Designing a nanobody against a DUF2218 domain-containing protein

Target, a DUF2218 domain-containing protein from Roseobacteraceae: MQLHSTFSTQRGGRYLSALCHHFGRKVEAWCDADTGWVTFPFGRCDLKQDVSGLRLVISATSQADLDRVVQVVTSHLERFAFLEHPELEWNHPAETSPSAMSEPTPHH

Starting nanobody (the binder), numbered sequentially along its chain: QVQLVESGGGLVQPGGRLRLSCAASGFTTSDLYYQWYRQSPGTERELVAAIYTGIGLPDYGDSVKGRFTISRDNAKTTVYLEMNSLKPEDTATYYCSALFLRRYYWGRGTQVTVSS

Backbone model:
């Protein structure tokens, strides 16, 4: 079972490193400049960053464990990115297909 | 009913120590993200410490790092804040909060006063 989220930021590399190193104090974690992962007893979080932001994919074998990964990752990212006020939306992979609402806007 | 109850506050001298407790009840899981916040009159709340009890992973605000320790009991239903080397600046109401189902729940707080 998987969920994914995207956080638009110019500081994706900073948050990637902070999350992986912080969790790595207690669980298996690894990262380089652009990618990383964290393995919890109840699930996993994979991270990628680029110029547009930070992409997160979480996975677990049950809904209860998936909810635990959502909680721990969201709470820590909200703390590390406090000044940017992140509001993460977690979507199933089948629900991430492009839609009319995600069509490009003239954003400067 | 979800409830958080803080205890262990009081009056201590500078350099003293206290242990605060936050007892959680009514939650459907014991794996929660707990935070201790503090607030003095006329100021904004300040994050003191946090712990995710699912893996026992603590974090601290810069002003208390090295002096305070956050921990959990084995059942993960009580979170502790051990406060050492207390200073007058630590005087505040201390609040326990927990994140559950994307909502923060709060206790009523416990007063800590550090004064001669």
């Amino acid at each position: 079972m998987q969920l994914h989220s995207t956080f638009s930021t110019q500081r994706g590399g900073r948050y990637l490193s902070a999350l992986c190193h912080h969790f790595g104090r207690k669980v298996e974690a690894w990262c380089d400049a652009d990618t990383g992962w964290v393995t919890f007893p109840f699930g996993r979080c994979d991270l990628k960053q680029d110029v547009s932001g930070l992409r997160l994919v979480i996975s677990a074998t049950s809904q209860a464990d998936l909810d635990r990964v959502v909680q721990v990752v969201t709470s820590h990212l909200e703390r590390f990115a406090f000044l940017e006020h992140p509001e993460l939306e977690w979507n199933h992979p089948a629900e991430t297909s492009p839609s009319a609402m995600s069509e490009p806007t003239p954003h400067h | 009913q979800v409830q958080l109850v803080e205890s262990g506050g009081g009056l201590v001298q500078p350099g003293g120590r206290l242990r605060l407790s936050c007892a959680a009840s009514g939650f459907t899981t014991s794996d929660l993200y707990y935070q201790w916040y503090r607030q003095s009159p006329g100021t904004e709340r300040e994050l003191v410490a946090a712990i995710y009890t699912g893996i026992g992973l603590p974090d601290y605000g810069d002003s208390v790092k090295g002096r305070f320790t956050i921990s959990r009991d084995n059942a993960k239903t009580t979170v502790y804040l051990e406060m050492n080397s207390l200073k007058p600046e630590d005087t505040a109401t201390y609040y326990c909060s927990a994140l559950f189902l994307r909502r923060y729940y709060w206790g009523r707080g416990t007063q800590v006063t550090v004064s001669s």

All structures and binding effects described here are computed predictions rather than experimental measurements.

1. Problem: What does p.Thr29Trp/p.Asp31Tyr/p.Tyr33His/p.Leu99Ser, in the binding loops CDR1 and CDR3, do to the starting design? Solution: It is predicted to diminish binding, so the start remains the reference, the best design so far. Binder Asp31 forms a salt bridge with target Arg68, which tyrosine cannot do. Binder Tyr33 lies against target Ser75 and His76, while binder Leu99 meets target Gln71 and Ser75. The variant cannot be placed reliably, and no single change can be blamed.

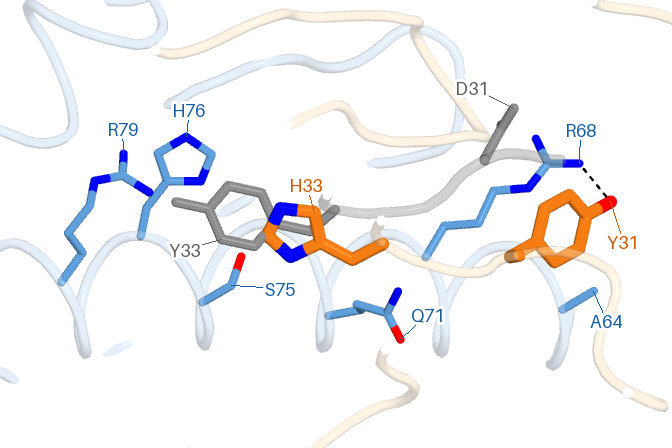
The changes p.Tyr33His/p.Asp31Tyr are shown with old side chains in gray, new ones in orange, and target residues including Arg68, Ser75 and His76 in blue. In every panel, a dashed line is a polar contact in that particular model; the text counts only contacts that most of the models share.

2. Problem: What follows when p.Asp59Asn turns a CDR2 acid into an amide? Solution: The change is predicted to diminish binding. Binder Asp59 rests against target His22 and forms a salt bridge with target Arg79. Asparagine's contacts are uncertain, but it has nearly the same shape without the charge, which suggests that the charge matters.

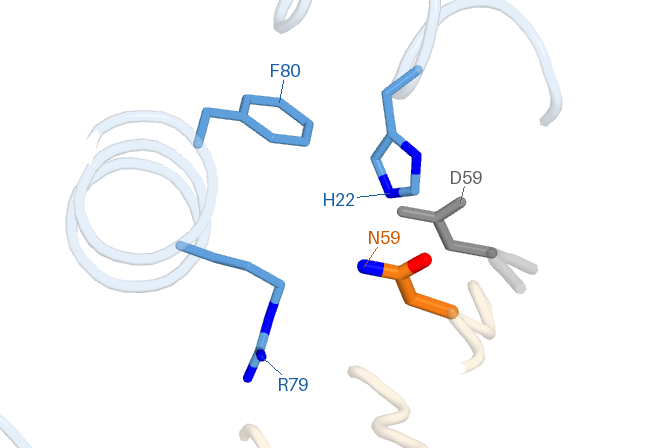
The change p.Asp59Asn is shown with target His22, Arg79 and Phe80.

3. Problem: How does p.Leu57Met, a swap between hydrophobic residues in CDR2, fare? Solution: It is predicted to diminish binding sharply. Binder Leu57 nestles against His22, Phe23, Arg25 and Lys26 on a target helix, whereas the variant finds no dependable position. Methionine is longer and unbranched, so this patch probably selects for shape as well as hydrophobicity.

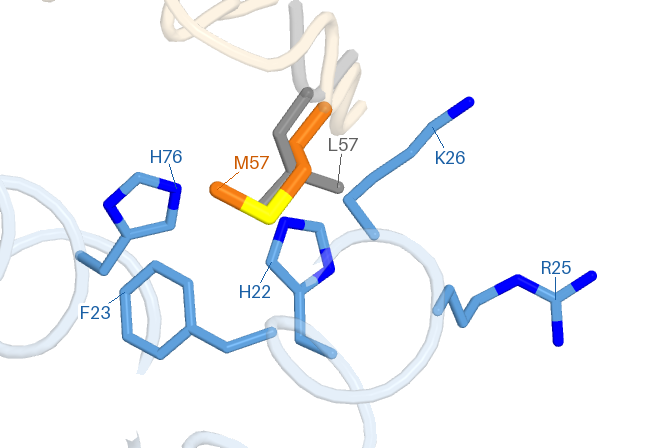
Target His22, Phe23, Arg25 and Lys26 surround p.Leu57Met.

4. Problem: What is the effect of p.Asp31Tyr/p.Ile55Glu/p.Pro58Tyr/p.Leu99Asn, spread over all three loops? Solution: Together these changes are predicted to diminish binding. Binder Ile55 sits against the nonpolar target residues Val27, Phe40 and Pro41, probably a poor setting for charged glutamate. The acid that pairs with target Arg68 also goes. With no trustworthy arrangement for the variant, the cause stays open.

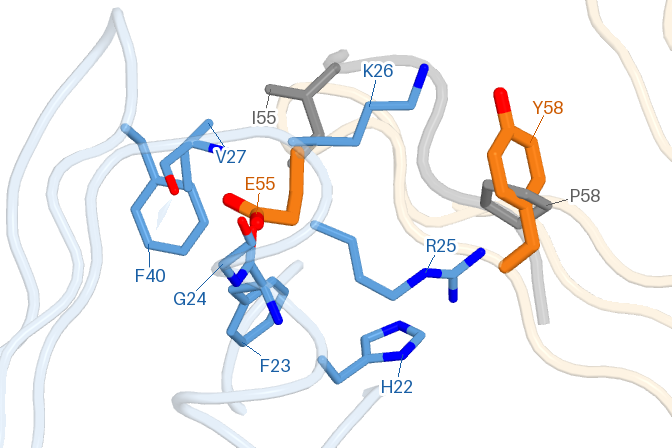
The changes p.Ile55Glu/p.Pro58Tyr are overlaid on the reference pose near target Arg25, Val27 and Phe40.

5. Problem: What happens with the neighbouring CDR1 changes p.Asp31Ile/p.Leu32Ala? Solution: The pair is predicted to diminish binding greatly. Binder Leu32 only grazes target Gln71, while binder Asp31 pairs with target Arg68. Isoleucine cannot balance that arginine's charge, and the small alanine may support the loop less well, but the variant's placement is too uncertain to tell.

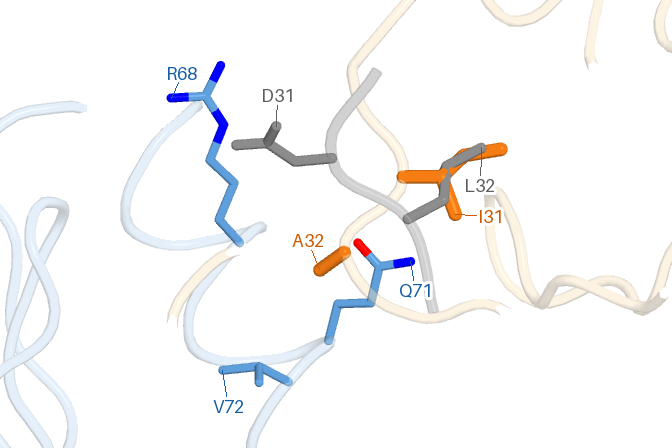
Target Arg68, Gln71 and Val72 accompany p.Leu32Ala/p.Asp31Ile, overlaid on the reference pose.

6. Problem: How do aromatic rings in CDR2 and CDR3, p.Leu57Phe/p.Arg102Tyr, affect the design? Solution: They are predicted to diminish binding markedly. Binder Arg102 hardly reaches target Leu88, whereas binder Leu57 is closely fitted to the helix around target Phe23. A rigid ring there is the likelier cause, though the new contacts are unresolved.

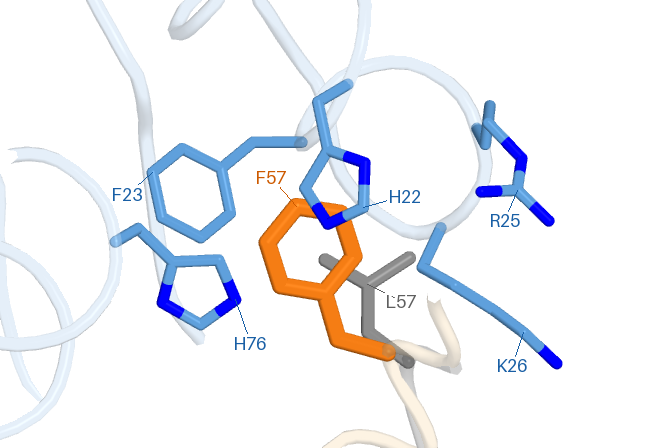
An overlay on the reference pose shows p.Leu57Phe with target His22, Phe23 and Lys26.

7. Problem: What comes of p.Gly56Asp/p.Pro58Thr in CDR2? Solution: This variant is predicted to boost binding and becomes the reference. Binder Asp56 only brushes target Lys26, as glycine does, and binder Thr58 keeps the backbone hydrogen bond to target Arg25. These unchanged contacts do not explain the gain. An acid near these basic residues may help, as may freeing the backbone from proline.

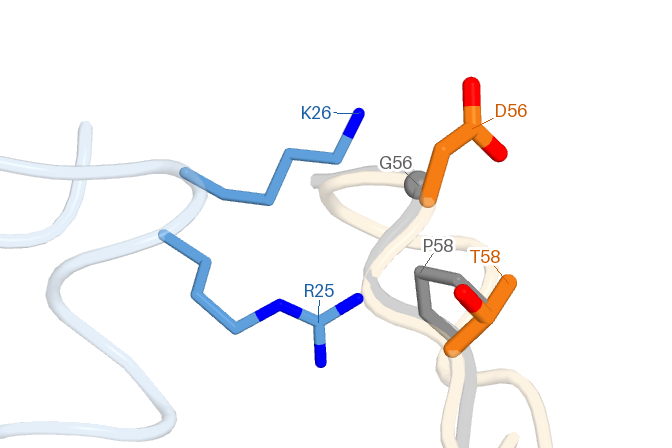
The changes p.Pro58Thr/p.Gly56Asp appear beside target Arg25 and Lys26.

8. Problem: How does p.Asp31Trp/p.Tyr33Thr/p.Leu57Tyr/p.Leu101His, involving every binding loop, compare with this reference? Solution: It is predicted to diminish binding severely. In the reference, binder Tyr33 covers target Ser75 and His76 and hydrogen-bonds to target Arg79, a span that threonine probably cannot match. The variant also gives up binder Asp31's charge and Leu57's shape, and has no reliable docking position.

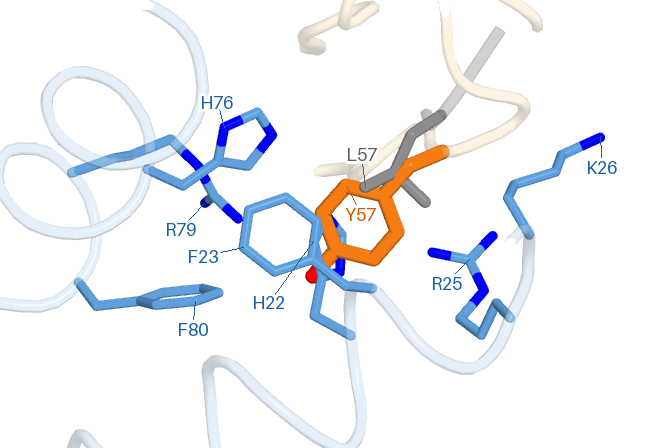
The change p.Leu57Tyr is superimposed on the reference pose among target His22, Phe23, Lys26 and His76.

9. Problem: What does p.Leu57Thr/p.Asp59Tyr/p.Arg102Ser/p.Tyr104Phe do in CDR2 and CDR3? Solution: The set is predicted to diminish binding substantially. In the reference, binder Arg102 hydrogen-bonds to the backbone of target Leu88, and binder Tyr104 to target Glu78. Serine is much shorter than arginine, and phenylalanine lacks the hydroxyl. Binder Leu57 and the acid facing target Arg79 go too, so several losses may add up in this poorly defined complex.

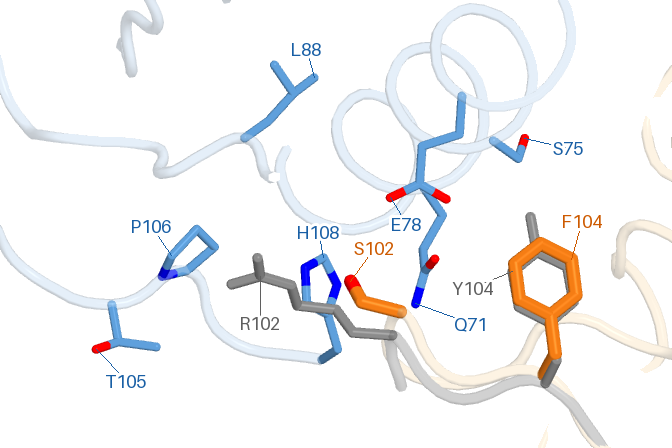
Laid onto the reference pose, p.Arg102Ser/p.Tyr104Phe appears with target Glu78 and Leu88.

10. Problem: What if all the replacements are hydrophobic, as in p.Tyr33Met/p.Leu57Val/p.Phe100Leu/p.Leu101Val? Solution: This combination is predicted to diminish binding sharply. The binder's CDR3 residues Phe100 and Leu101 have little contact to lose. Suspicion therefore falls on removing binder Tyr33's ring and hydroxyl and shortening binder Leu57, although the variant yields no credible pose to confirm it.

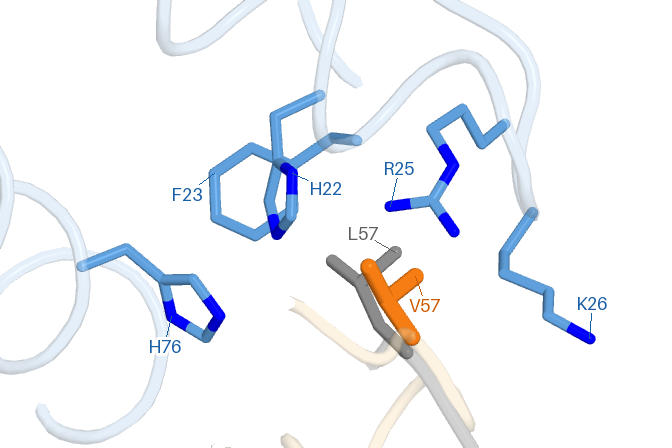
Target His22, Phe23 and Lys26 frame p.Leu57Val, overlaid on the reference pose.

11. Problem: What does enlarging a CDR3 ring with p.Phe100Trp do? Solution: It is predicted to leave binding about the same, and the reference stays. Binder Phe100 skims target Gln71, while tryptophan settles against it. Binder Ile55 also gains contact with target Lys26, and binder Leu101 with target Asp67. Added contact alone does not guarantee a predicted gain.

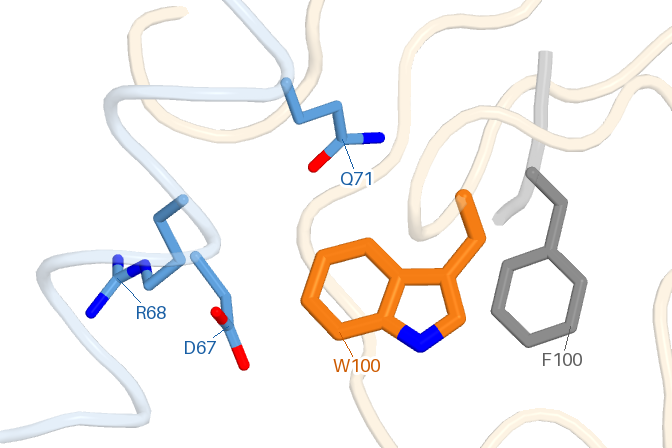
The change p.Phe100Trp is drawn with target Asp67, Arg68 and Gln71.

12. Problem: How does p.Thr58Pro/p.Leu99Asp fare, restoring the CDR2 proline and adding an acid to CDR3? Solution: The variant is predicted to diminish binding greatly. Binder Leu99 lies against target Ser75, and an aspartate there might be repelled by nearby target Glu78 or be costly to bury. Proline allows the backbone bond to target Arg25 in the starting design, so aspartate is the stronger suspect, though the new geometry is uncertain.

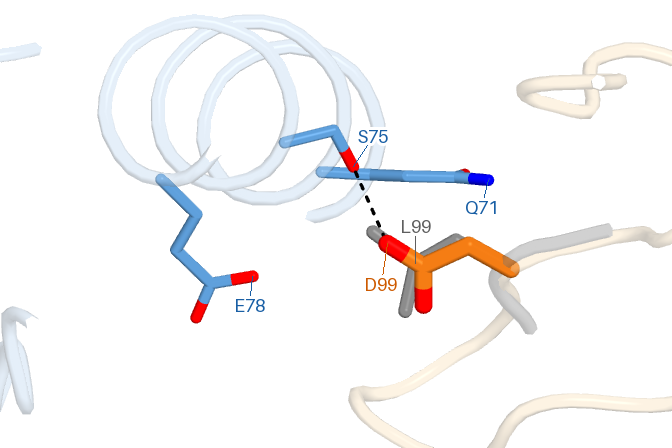
Target Gln71, Ser75 and Glu78 are shown around p.Leu99Asp.

13. Problem: What happens when p.Tyr52Phe removes a hydroxyl from CDR2? Solution: The change is predicted to boost binding and enters the reference. Both rings lie against target Phe42 and Val72, but phenylalanine contacts target Gln71 in place of His76. A fully nonpolar ring may sit more comfortably on this largely hydrophobic patch.

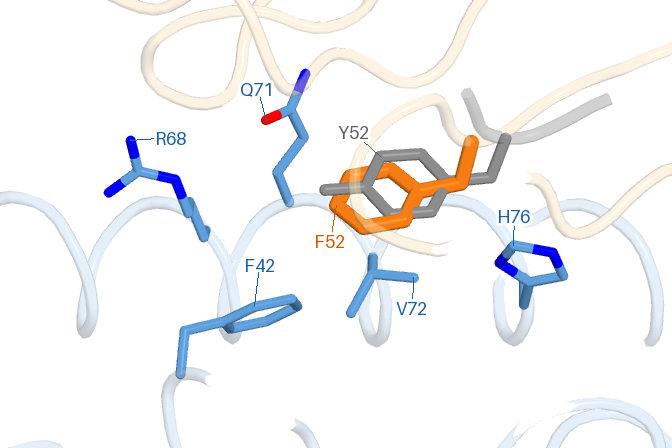
The change p.Tyr52Phe appears with target Phe42, Gln71, Val72 and His76.

14. Problem: What results from p.Asp31Glu/p.Leu57Thr/p.Leu99Ser/p.Leu101Tyr, across the three loops? Solution: These changes are predicted to diminish binding heavily. In the reference, binder Leu57 now also reaches target His76, and binder Leu99 lies along target Gln71, Thr74 and Ser75. Glutamate keeps the CDR1 charge, but both leucines become smaller and polar. The variant cannot be positioned with confidence; earlier results make the loss of binder Leu57 a plausible cause.

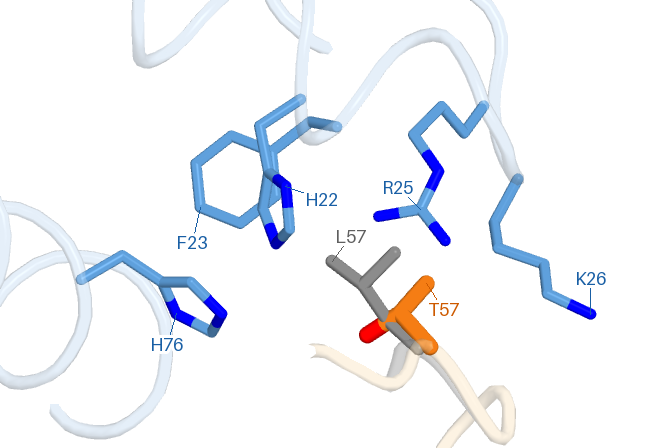
An overlay on the reference pose places p.Leu57Thr near target His22, Phe23 and His76.

15. Problem: What is the effect of p.Tyr34Trp/p.Phe52Tyr/p.Leu99Ser/p.Phe100Trp, also across the three loops? Solution: The set is predicted to boost binding, and all of it passes into the reference. Binder Ser99 gives up leucine's side-chain contacts but keeps the backbone hydrogen bond to target Gln71. Binder Trp100 spreads over target Asp67, Arg68 and Gln71, while binder Leu101 now meets target Val70 and Gln71, with a backbone hydrogen bond to the latter. Binder Tyr52 regains target His76 in place of Gln71, and binder Trp34 makes no consistent contact. The small serine may let CDR3 settle closer, but no change is isolated here.

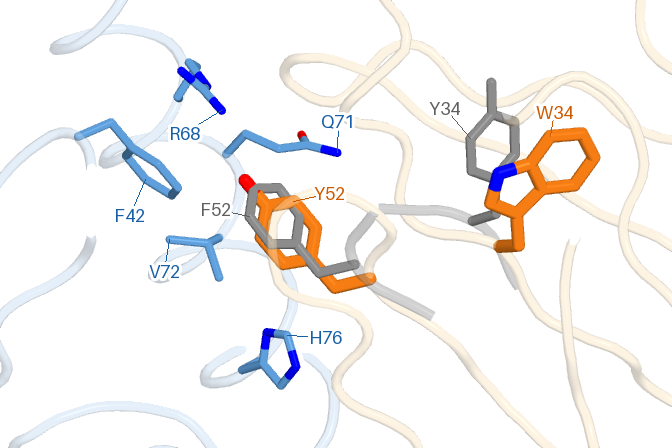
The changes p.Phe52Tyr/p.Tyr34Trp are shown with target Phe42, Val72 and His76.

16. Problem: How does the design respond to p.Tyr33Leu/p.Ala50Ser in CDR1 and CDR2? Solution: The pair is predicted to diminish binding. Binder Ser50 hydrogen-bonds to target Arg79, which alanine scarcely reaches, but binder Leu33 keeps only target Ser75 and loses His76. Binder Asp59 also loses its snug fit against target Arg79, and binder Trp100 loses target Asp67 and Arg68. The new bond apparently cannot offset the looser fit.

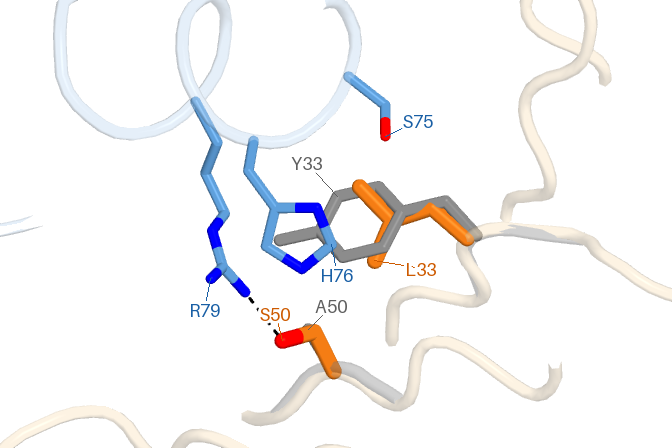
With the old binder laid onto the new pose, p.Tyr33Leu/p.Ala50Ser appears beside target Ser75, His76 and Arg79.

17. Problem: What follows from p.Asp31Asn/p.Tyr104Phe, which nearly preserves side-chain shapes in CDR1 and CDR3? Solution: It is predicted to diminish binding sharply. Binder Asn31 loses the salt bridge to target Arg68, and binder Phe104 loses the hydrogen bond to target Glu78, each keeping only a glancing contact. Binder Leu101 also stops resting against target Gln71. One or both polar links probably matter a great deal.

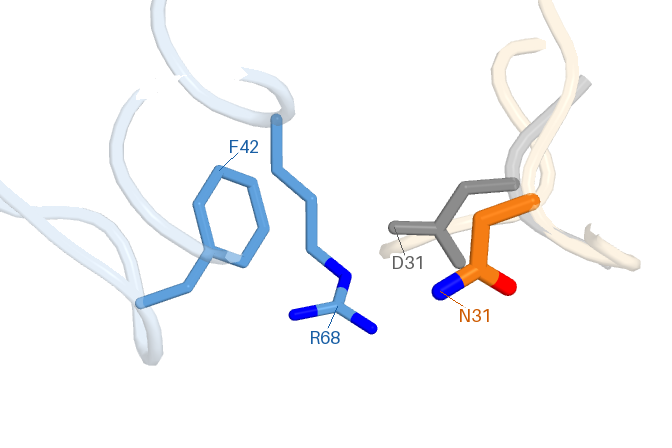
Target Phe42 and Arg68 are drawn beside p.Asp31Asn.

18. Problem: What does p.Tyr33Glu/p.Ser99Leu do, adding an acid to CDR1 and restoring a CDR3 leucine? Solution: This variant is predicted to diminish binding severely. It removes the binder ring covering target Ser75 and His76, and leucine may crowd the rearranged CDR3 near target Gln71. The new contacts cannot be established, but earlier references accommodate that leucine, making glutamate the likelier cause.

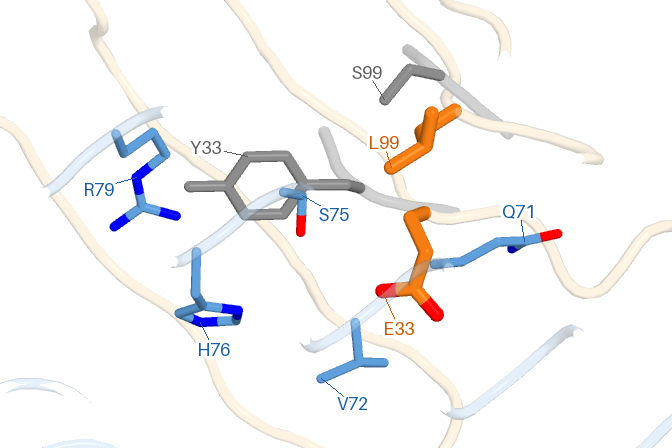
The changes p.Tyr33Glu/p.Ser99Leu appear with target Gln71, Ser75, His76 and Arg79.

19. Problem: What does p.Leu57Phe in CDR2 do on its own? Solution: It is predicted to diminish binding greatly, and the reference stands. Leucine's fit against target His22, Phe23, Arg25 and Lys26 gives way to an ill-defined complex. The ring alone is enough for the loss, probably because it is too bulky or flat for this site.

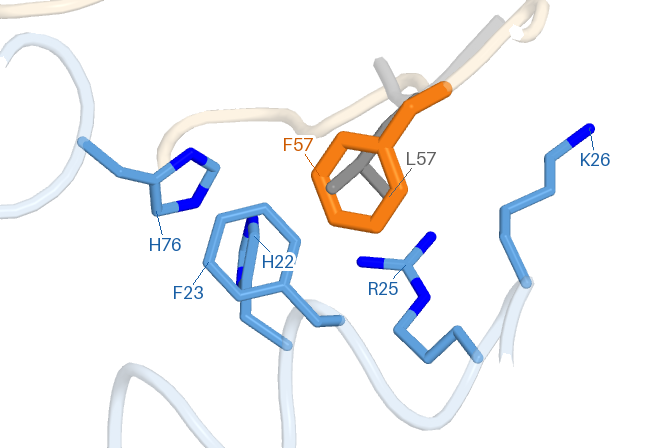
The change p.Leu57Phe is shown among target His22, Phe23, Arg25 and Lys26.

The best design overall is variant 15, which carries p.Tyr34Trp/p.Gly56Asp/p.Pro58Thr/p.Leu99Ser/p.Phe100Trp relative to the start. These changes together are predicted to boost binding greatly, with moderate confidence in the modelled interface.

Final sequence: QVQLVESGGGLVQPGGRLRLSCAASGFTTSDLYWQWYRQSPGTERELVAAIYTGIDLTDYGDSVKGRFTISRDNAKTTVYLEMNSLKPEDTATYYCSASWLRRYYWGRGTQVTVSS

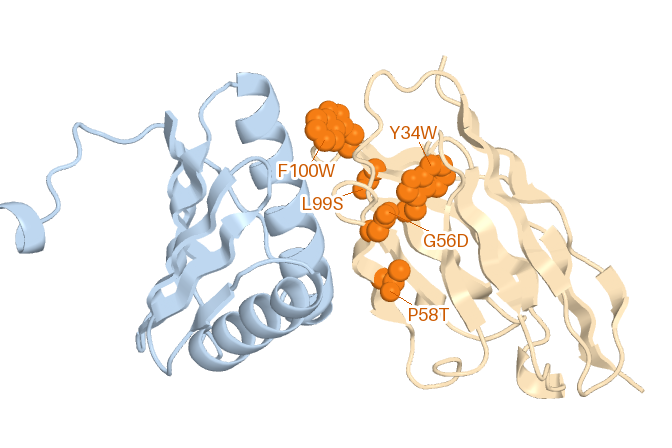
The whole final complex shows the target in pale blue and the binder in pale orange, with side chains that differ from the start as orange spheres.

The predictions favor a binder with a closely fitted hydrophobic CDR2. Binder Leu57 against the helix around target Phe23 is the clearest preference, since methionine and phenylalanine each fare far worse on their own. Binder Ile55 covers target Val27, Phe40 and Pro41, and an aromatic residue at binder position 52 covers target Phe42 and Val72. Phenylalanine is favored there in the direct comparison, although the best design has tyrosine.

Around this core, the predictions favor binder acids at positions 31 and 59 for target Arg68 and Arg79, binder Tyr33 over target Ser75 and His76, and binder Arg102 and Tyr104 as polar partners for target Glu78. Of these, only position 59 is tested alone. Binder Asp56 and Thr58 are favored as a pair, and a small Ser99 with a broad Trp100 is favored within a combination that brings binder Leu101 onto the helix around target Gln71. The changes to avoid, by these predictions, are reshaping binder Leu57, neutralizing the salt-bridging acids and stripping the ring from binder Tyr33, and more tentatively putting an acid at binder position 55 or 99.